An antibody against a basic surface of LpqH

Arginine is a demanding partner: its charged tip seeks acids and carbonyl oxygens, while its long stem offers nonpolar surface. This site on LpqH, a mycobacterial lipoprotein, sets several arginines among small and aliphatic residues on strands and loops, so a binder must negotiate charge and shape together. All structures and binding effects described here come from computation, not measurement.

The target sequence is: MPPGTAQVTINDHALPETHAVKCVPMGSLTAVTTGDSAVGTNAFVSNESALTAKSVNISNLGGFTGSFADGLQGAAGVTLQGYTYTIRGRAEGFDTDNASLRAVGTFTIKVAC

The starting antibody Fv is: VH: EVQLQQSGAELVKAGASVKLSCPASGLTFSKSIMHWVKQRPEQGLEWIGRIQAESGKTKFDPKFQGKATITADTSSNTAYLQLSSLTSEDTAVYYCAREKFAPLAYWGQGTTLTVSS VL: DIQMTQSSSSFSVSLGDRVTITCKATEDLFNLLAWYQQKPGSAPRLLISGASKLQTGVPSRFSGSGSGKDYTLSITSLQTEDVATYYCQQVLELLTTFGGGTKLEIK

Predicted complex (target, then binder):
Amino acid sequence: MPPGTAQVTINDHALPETHAVKCVPMGSLTAVTTGDSAVGTNAFVSNESALTAKSVNISNLGGFTGSFADGLQGAAGVTLQGYTYTIRGRAEGFDTDNASLRAVGTFTIKVAC
Amino acid sequence: EVQLQQSGAELVKAGASVKLSCPASGLTFSKSIMHWVKQRPEQGLEWIGRIQAESGKTKFDPKFQGKATITADTSSNTAYLQLSSLTSEDTAVYYCAREKFAPLAYWGQGTTLTVSS
Amino acid sequence: DIQMTQSSSSFSVSLGDRVTITCKATEDLFNLLAWYQQKPGSAPRLLISGASKLQTGVPSRFSGSGSGKDYTLSITSLQTEDVATYYCQQVLELLTTFGGGTKLEIK
């Protein structure tokens, strides 16, 4: 993938490619952002030892809002190939059209930093 | 203490239906994701499907589409597995399980189903 | 659907052996892989989550490793109580799948 691009899939529905990408190293953590706080994703990955996903927040994408947080809810893993992260798993939250009920959302976040 | 106390053994005629129960205690059932797993005699584990107890939303292995129905009753904290049009291939032990952060951390003791001709 | 293969259906082992059980997936699991132990007449027991995280109460002689498509469960200094069947499970997708199992038998 070209640097500065992302492709996000929510509940097996691939969303349009986006260039709203920000990757910020913070010591052993890297913050990986797509879109913005209203419509987008924000993830923290760690390379302190093995590469691991620490959190993923999904805001109103693919009709879903929810989060993964390591040790608290959901499950996720991450790989890095070249400059491209692939973060994949499931988050707990709600579907936009049924916000009164908890739902599980699956995600794949592919971001070329 | 989490306990999944599955219903007792069943002997059922081929062609009939059966509904197996998995009462749960020691957990917040409405927040649970419950799974059902089949194991034929001397065979491996086969995943049947899962249910999100609060919403009733399910997912099944395609092999069990049309064979299995999974429901949950949050008032009784019980998950159910219904199997239809029973054949000898349905003779197995059926486990219920609760996931915790994805893997199946808590298991019932299993219910033996025997399908007779 | 992700298929899981355990290359050996059984091993003949001796007490005190180091035993290695392998599990191969058709797709990268991102370490979202679990291992279970099942003794005859009993339900499976979760041993390892996240490919390498040992569950509470599981002896330290058990360990998990691997990445991508290839994962390993290891038992150092095999004990009598470790004679069982071991299953891997991919938990990446909601449509989860088990490996075929690997049974340990005493020589």

Numbering runs sequentially along each chain. HC and LC mark the antibody's heavy and light chains, and unmarked residues belong to the target. Each candidate is built on, and compared with, the parent sequence, meaning the best design so far.

At the outset, LC Phe30 lies across the strands, and the third LC loop hydrogen-bonds through backbone contacts to Arg90. LC Glu93 pairs with Arg88 and HC Glu99 with Arg90, while HC Lys31 and HC Arg50 sit near the like charges of Arg102 and Arg90, respectively.

Relative to the parent sequence, swapping HC phenylalanine 101 to tyrosine makes the predicted interaction weaker. The phenylalanine, in the third HC loop, rests on Gly71, Leu72 and Gln73. Tyrosine adds a hydrogen bond to the Leu72 backbone but leaves Gly71. Elsewhere, HC Lys57 pairs with Asp95, while HC Gln52 loses Val104 and LC Leu94 loses Arg90. The new bonds apparently do not repay the rearrangement.

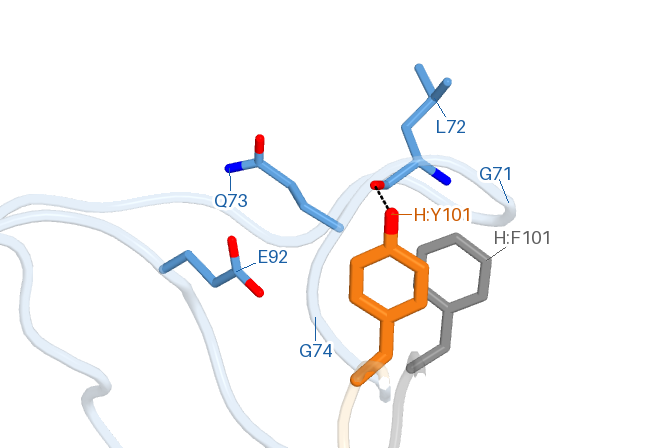
HC phenylalanine 101 to tyrosine beside Gly71, Leu72 and Gln73, with the old side chain gray, the new one orange and target residues blue. Dashes in these pictures mark polar contacts in a single prediction; the description keeps to bonds found in a majority of the models.

For LC leucine 32 to tyrosine with LC leucine 94 to methionine, the model estimates greatly diminished binding. The leucines pack against Ala76 and against Arg90 and Thr106, respectively. The candidate has no reliable placement, so crowding by the larger ring is only a conjecture.

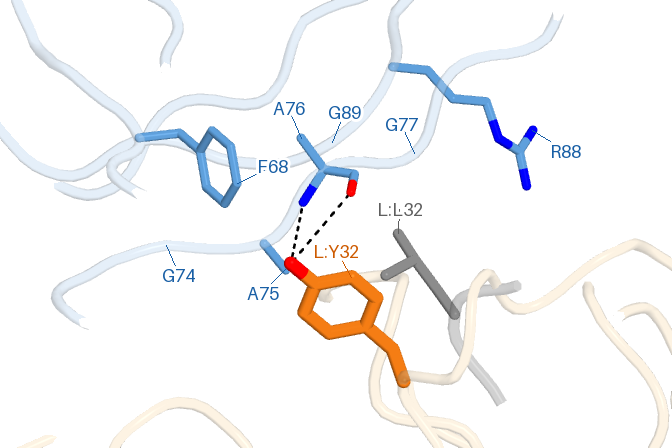
LC leucine 32 to tyrosine near Ala75, Ala76 and Gly77.

Per the model, HC phenylalanine 101 to valine probably impairs recognition severely. No dependable complex emerges to show what replaces the ring's contacts. Valine branches close to the backbone and might disturb the loop's shape.

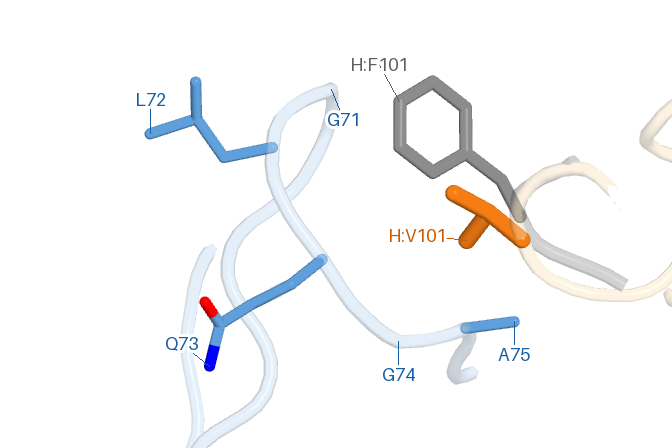
HC phenylalanine 101 to valine, laid onto the parent's pose, beside Gly71, Leu72 and Gln73.

With HC serine 55 to arginine and HC alanine 102 to valine, predicted affinity falls far below the parent's. The serine, in the second HC loop, grazes Leu101 and Arg102, and the alanine grazes Ala75 and Arg90. The new arrangement is uncertain. Repulsion from Arg102 and crowding by valine are both plausible causes.

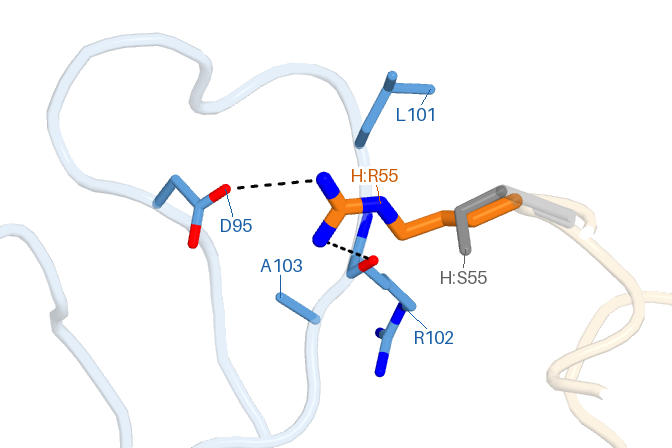
HC serine 55 to arginine near Asp95, Leu101 and Arg102.

For the candidate combining HC isoleucine 33 to methionine and LC leucine 94 to proline, computed binding strength shrinks. Methionine, in the first HC loop, packs on Val104, which isoleucine only brushes, but HC Gln52 loses that contact. Proline keeps Thr106 and gives up Arg90. These losses may outweigh the gains, which again include the HC Lys57 salt bridge.

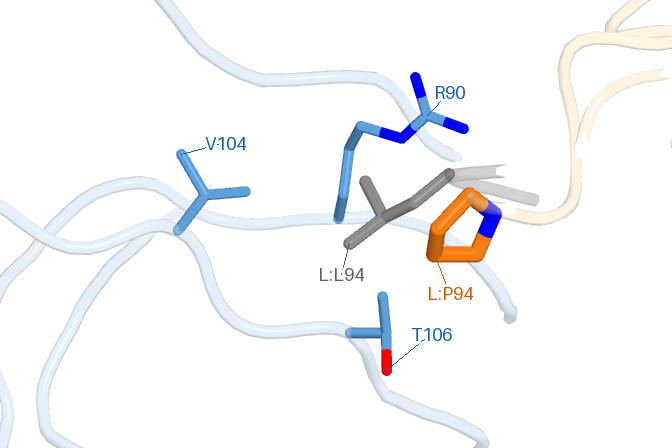
LC leucine 94 to proline with Arg90, Val104 and Thr106.

Swapping LC leucine 32 to alanine and LC valine 91 to isoleucine makes the modelled interaction much weaker. Alanine offers less surface to Ala76, and isoleucine adds bulk where a backbone hydrogen bond holds Arg90. Either might matter, but the model cannot position this candidate with confidence.

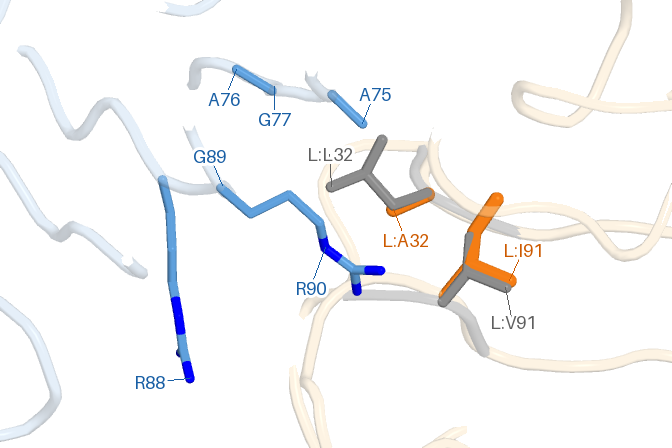
LC leucine 32 to alanine and LC valine 91 to isoleucine, laid onto the parent's pose, near Ala76 and Arg90.

The model estimates that LC phenylalanine 30 to glutamate sharply diminishes binding. The ring, in the first LC loop, covers Gly77, Val78, Thr79, Thr86 and Arg88. No trustworthy complex remains. Although an acid might seem suited to Arg88, this patch probably needs a broad nonpolar face more than another charge.

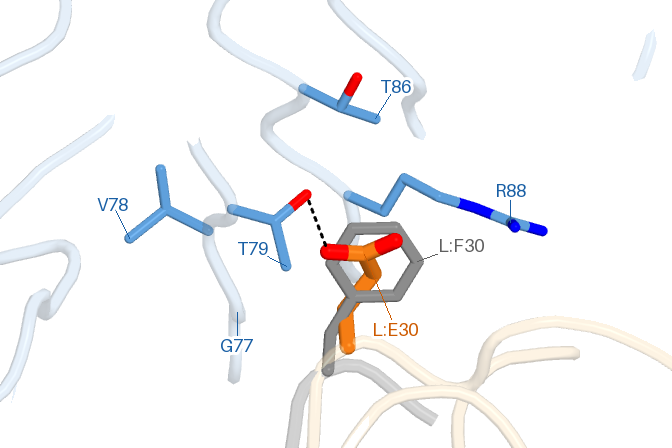
LC phenylalanine 30 to glutamate over Gly77, Val78, Thr79, Thr86 and Arg88.

Per the model, HC isoleucine 33 to threonine with LC valine 91 to threonine probably enhances recognition. HC Thr33 makes no persistent contact, and LC Thr91 keeps the backbone bond to Arg90. HC Lys57 pairs with Asp95 and LC Leu32 reaches Ala75, while LC Leu92 loses its backbone bond to Arg90. Small polar residues may suit these surroundings, though neither swap can be credited alone. Both enter the parent sequence.

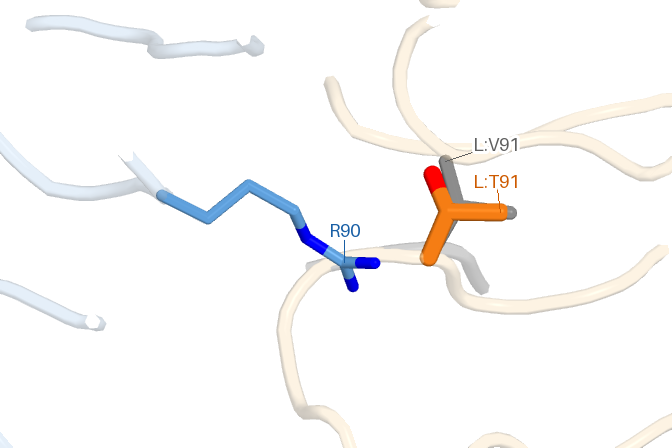
LC valine 91 to threonine beside Arg90.

With LC glutamate 93 to aspartate and LC leucine 94 to tyrosine, expected affinity is greatly diminished. The glutamate holds Arg88 by a salt bridge and Arg90 by a backbone bond, and the leucine lies against Arg90 and Thr106. A shorter acid may fall short, or the ring may not fit; the uncertain structure cannot say which.

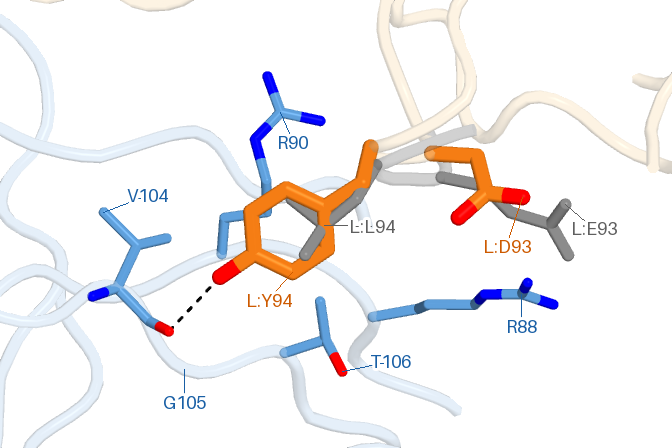
LC glutamate 93 to aspartate and LC leucine 94 to tyrosine near Arg88, Arg90 and Thr106.

For the HC serine 55 to aspartate candidate, predicted binding strength grows. Like serine, aspartate only skims Leu101 and Arg102, now also Ala103, and LC Leu92 regains its backbone bond to Arg90. No salt bridge forms, so the contacts explain little. The side chain may favor the local loop shape or suit the basic surroundings. The swap is carried forward.

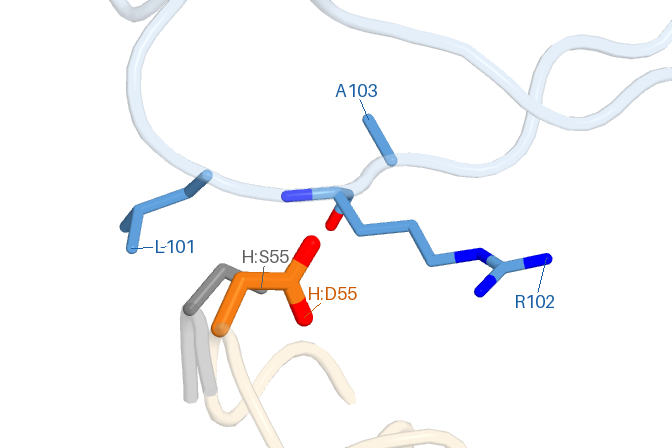
HC serine 55 to aspartate beside Leu101, Arg102 and Ala103.

Relative to the parent sequence, LC phenylalanine 30 to glutamine with LC leucine 32 to aspartate makes the computed interaction far weaker. Polar groups replace both the ring on the strands and the leucine on Ala75 and Ala76. No credible placement results, consistent with a need for nonpolar cover here.

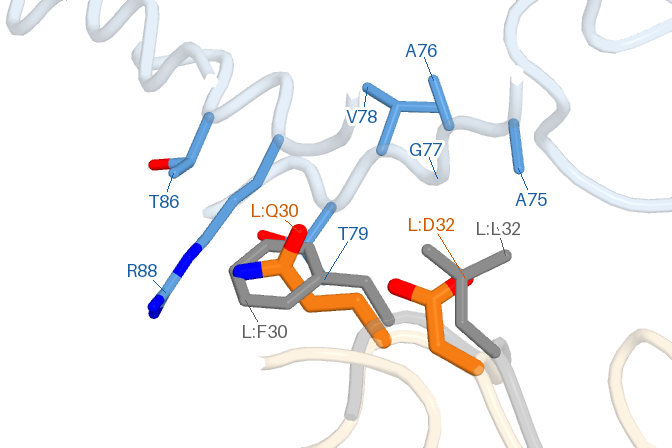
LC phenylalanine 30 to glutamine and LC leucine 32 to aspartate, laid onto the parent's pose, near Ala75, Ala76, Val78 and Arg88.

The model estimates that LC leucine 92 to threonine leaves binding about unchanged. Threonine still packs on Arg88. The backbone bond to Arg90 disappears, but so does the close approach of HC Lys31 to Arg102. The smaller side chain seems sufficient, yet without a gain the parent keeps leucine.

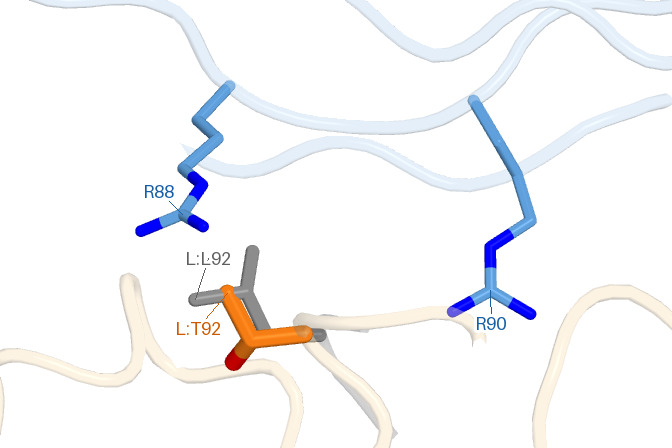
LC leucine 92 to threonine with Arg88 and Arg90.

Per the model, HC glutamine 52 to glutamate with HC threonine 58 to lysine probably enhances recognition. HC Glu52 keeps the packing on Val104 and adds a hydrogen bond to its backbone, while HC position 58 has no lasting contact before or after. HC Thr33 now bonds to Arg102, HC Glu54 bonds to that residue's backbone, and HC Lys31 no longer lies close to it. This network plausibly outweighs HC Asp55 approaching Asp95 and LC Leu92 losing its backbone bond. The swaps, untested separately, both join the parent sequence.

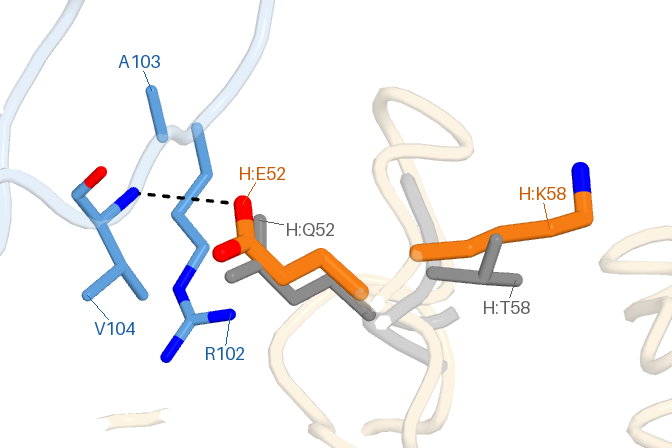
HC glutamine 52 to glutamate and HC threonine 58 to lysine, with Arg102, Ala103 and Val104.

With HC phenylalanine 101 to serine, predicted affinity is roughly retained. Serine touches Gly74 in place of Gly71, Leu72 and Gln73, and LC Glu93 loses its salt bridge to Arg88. The contacts do not explain this tolerance. The ring is apparently dispensable in this parent, so valine's earlier result may reflect its branching or the different background. Phenylalanine stays.

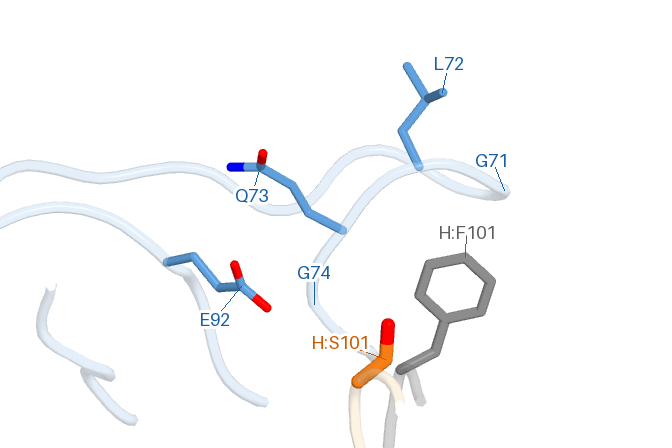
HC phenylalanine 101 to serine near Gly71, Leu72, Gln73 and Gly74.

For HC aspartate 55 to asparagine with LC threonine 96 to proline, modelled binding strength persists. Asparagine keeps the contact aspartate now has with Leu101, bonds to the Arg102 backbone and removes the like charge near Asp95. LC position 96 makes no steady contact either way. A negative charge at HC position 55 thus seems optional, and the parent is unchanged.

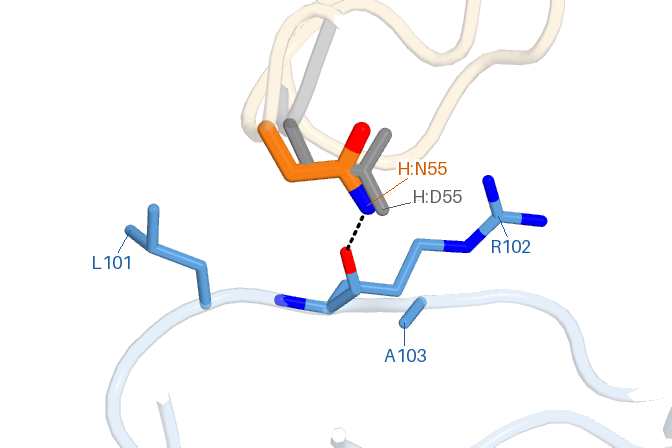
HC aspartate 55 to asparagine beside Leu101, Arg102 and Ala103.

Swapping HC threonine 33 to isoleucine and HC phenylalanine 101 to proline makes the predicted interaction weaker. Isoleucine cannot keep the hydrogen bond to Arg102, and HC Lys31 again approaches that arginine. Proline, like serine, shifts to Gly74. Since serine is tolerated, the lost hydroxyl is a reasonable suspect, but proline's constraint on the loop could also contribute.

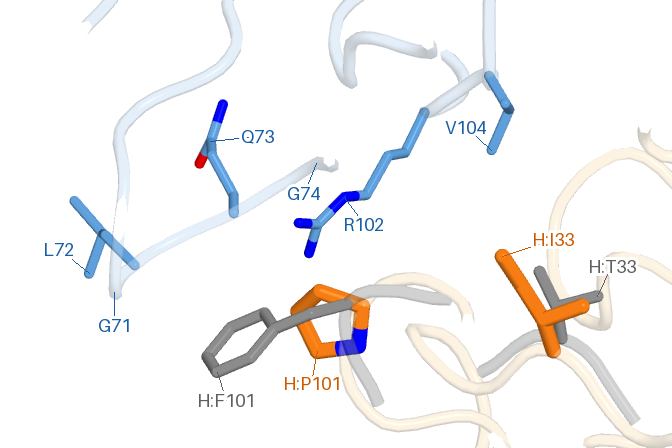
HC threonine 33 to isoleucine and HC phenylalanine 101 to proline, with Gly71 to Gly74, Arg102 and Val104.

For HC threonine 33 to histidine with LC threonine 91 to tyrosine, the model estimates diminished binding. Histidine trades the Arg102 bond for one to Glu92 and packs on Val104; tyrosine keeps the Arg90 backbone bond and adds Ala75. However, HC Glu52 loses its backbone bond, HC Asp55 leaves Leu101 and HC Lys31 nears Arg102. The larger rings may win contacts by displacing their neighbors.

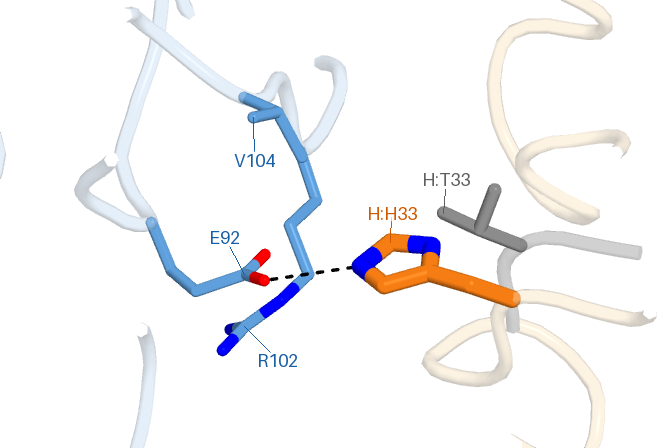
HC threonine 33 to histidine among Glu92, Arg102 and Val104.

Per the model, HC glutamate 54 to tyrosine with HC aspartate 55 to asparagine probably leaves recognition intact. Tyrosine packs on Arg102 and Ala103, while asparagine touches Leu101 and supplies the Arg102 backbone bond that glutamate had made. HC Thr33 and HC Glu52 lose their hydrogen bonds, and HC Lys31 nears Arg102. New packing may offset these costs, and the parent stands.

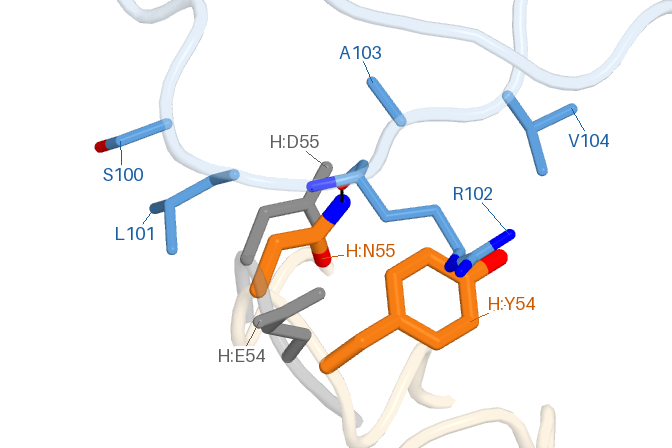
HC glutamate 54 to tyrosine and HC aspartate 55 to asparagine along Leu101, Arg102 and Ala103.

The best design carries HC Thr33, HC Glu52, HC Asp55, HC Lys58 and LC Thr91. Its modelled interface is confident, and its predicted binding is far better than at the start.

Its sequence is: VH: EVQLQQSGAELVKAGASVKLSCPASGLTFSKSTMHWVKQRPEQGLEWIGRIEAEDGKKKFDPKFQGKATITADTSSNTAYLQLSSLTSEDTAVYYCAREKFAPLAYWGQGTTLTVSS VL: DIQMTQSSSSFSVSLGDRVTITCKATEDLFNLLAWYQQKPGSAPRLLISGASKLQTGVPSRFSGSGSGKDYTLSITSLQTEDVATYYCQQTLELLTTFGGGTKLEIK

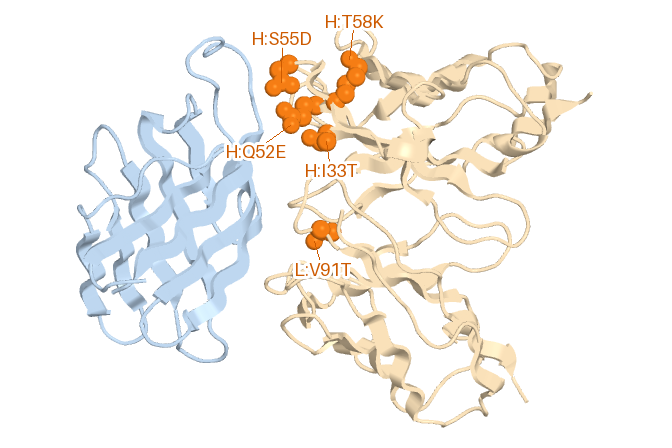
The whole final complex, with the target pale blue, the binder pale orange and side chains that differ from the start as orange spheres.

On the light chain, the predictions favor an aromatic face at LC position 30 over the strands and leucine at LC position 32 against Ala76. They favor preserving the grip on Arg88 and Arg90: a small residue at LC position 91, LC Glu93 and LC Leu94, supported by HC Glu99, which is never varied. LC position 92 accepts leucine or threonine.

On the heavy chain, the predictions favor polar partners for the stretch from Leu101 to Val104: threonine at HC position 33, glutamate at 52, and aspartate or asparagine at 55. HC position 101 accepts phenylalanine or, in the later parent, serine, whereas tyrosine and valine fare worse in the starting design.

The clearest thing to avoid is an acid in place of LC Phe30. With less certainty, because the swaps come in pairs, the predictions also disfavor replacing LC Leu32 or LC Leu94, shortening LC Glu93, enlarging HC position 33 or LC position 91, and placing arginine at HC position 55. An added contact appears useful only when the surrounding ones can accommodate it.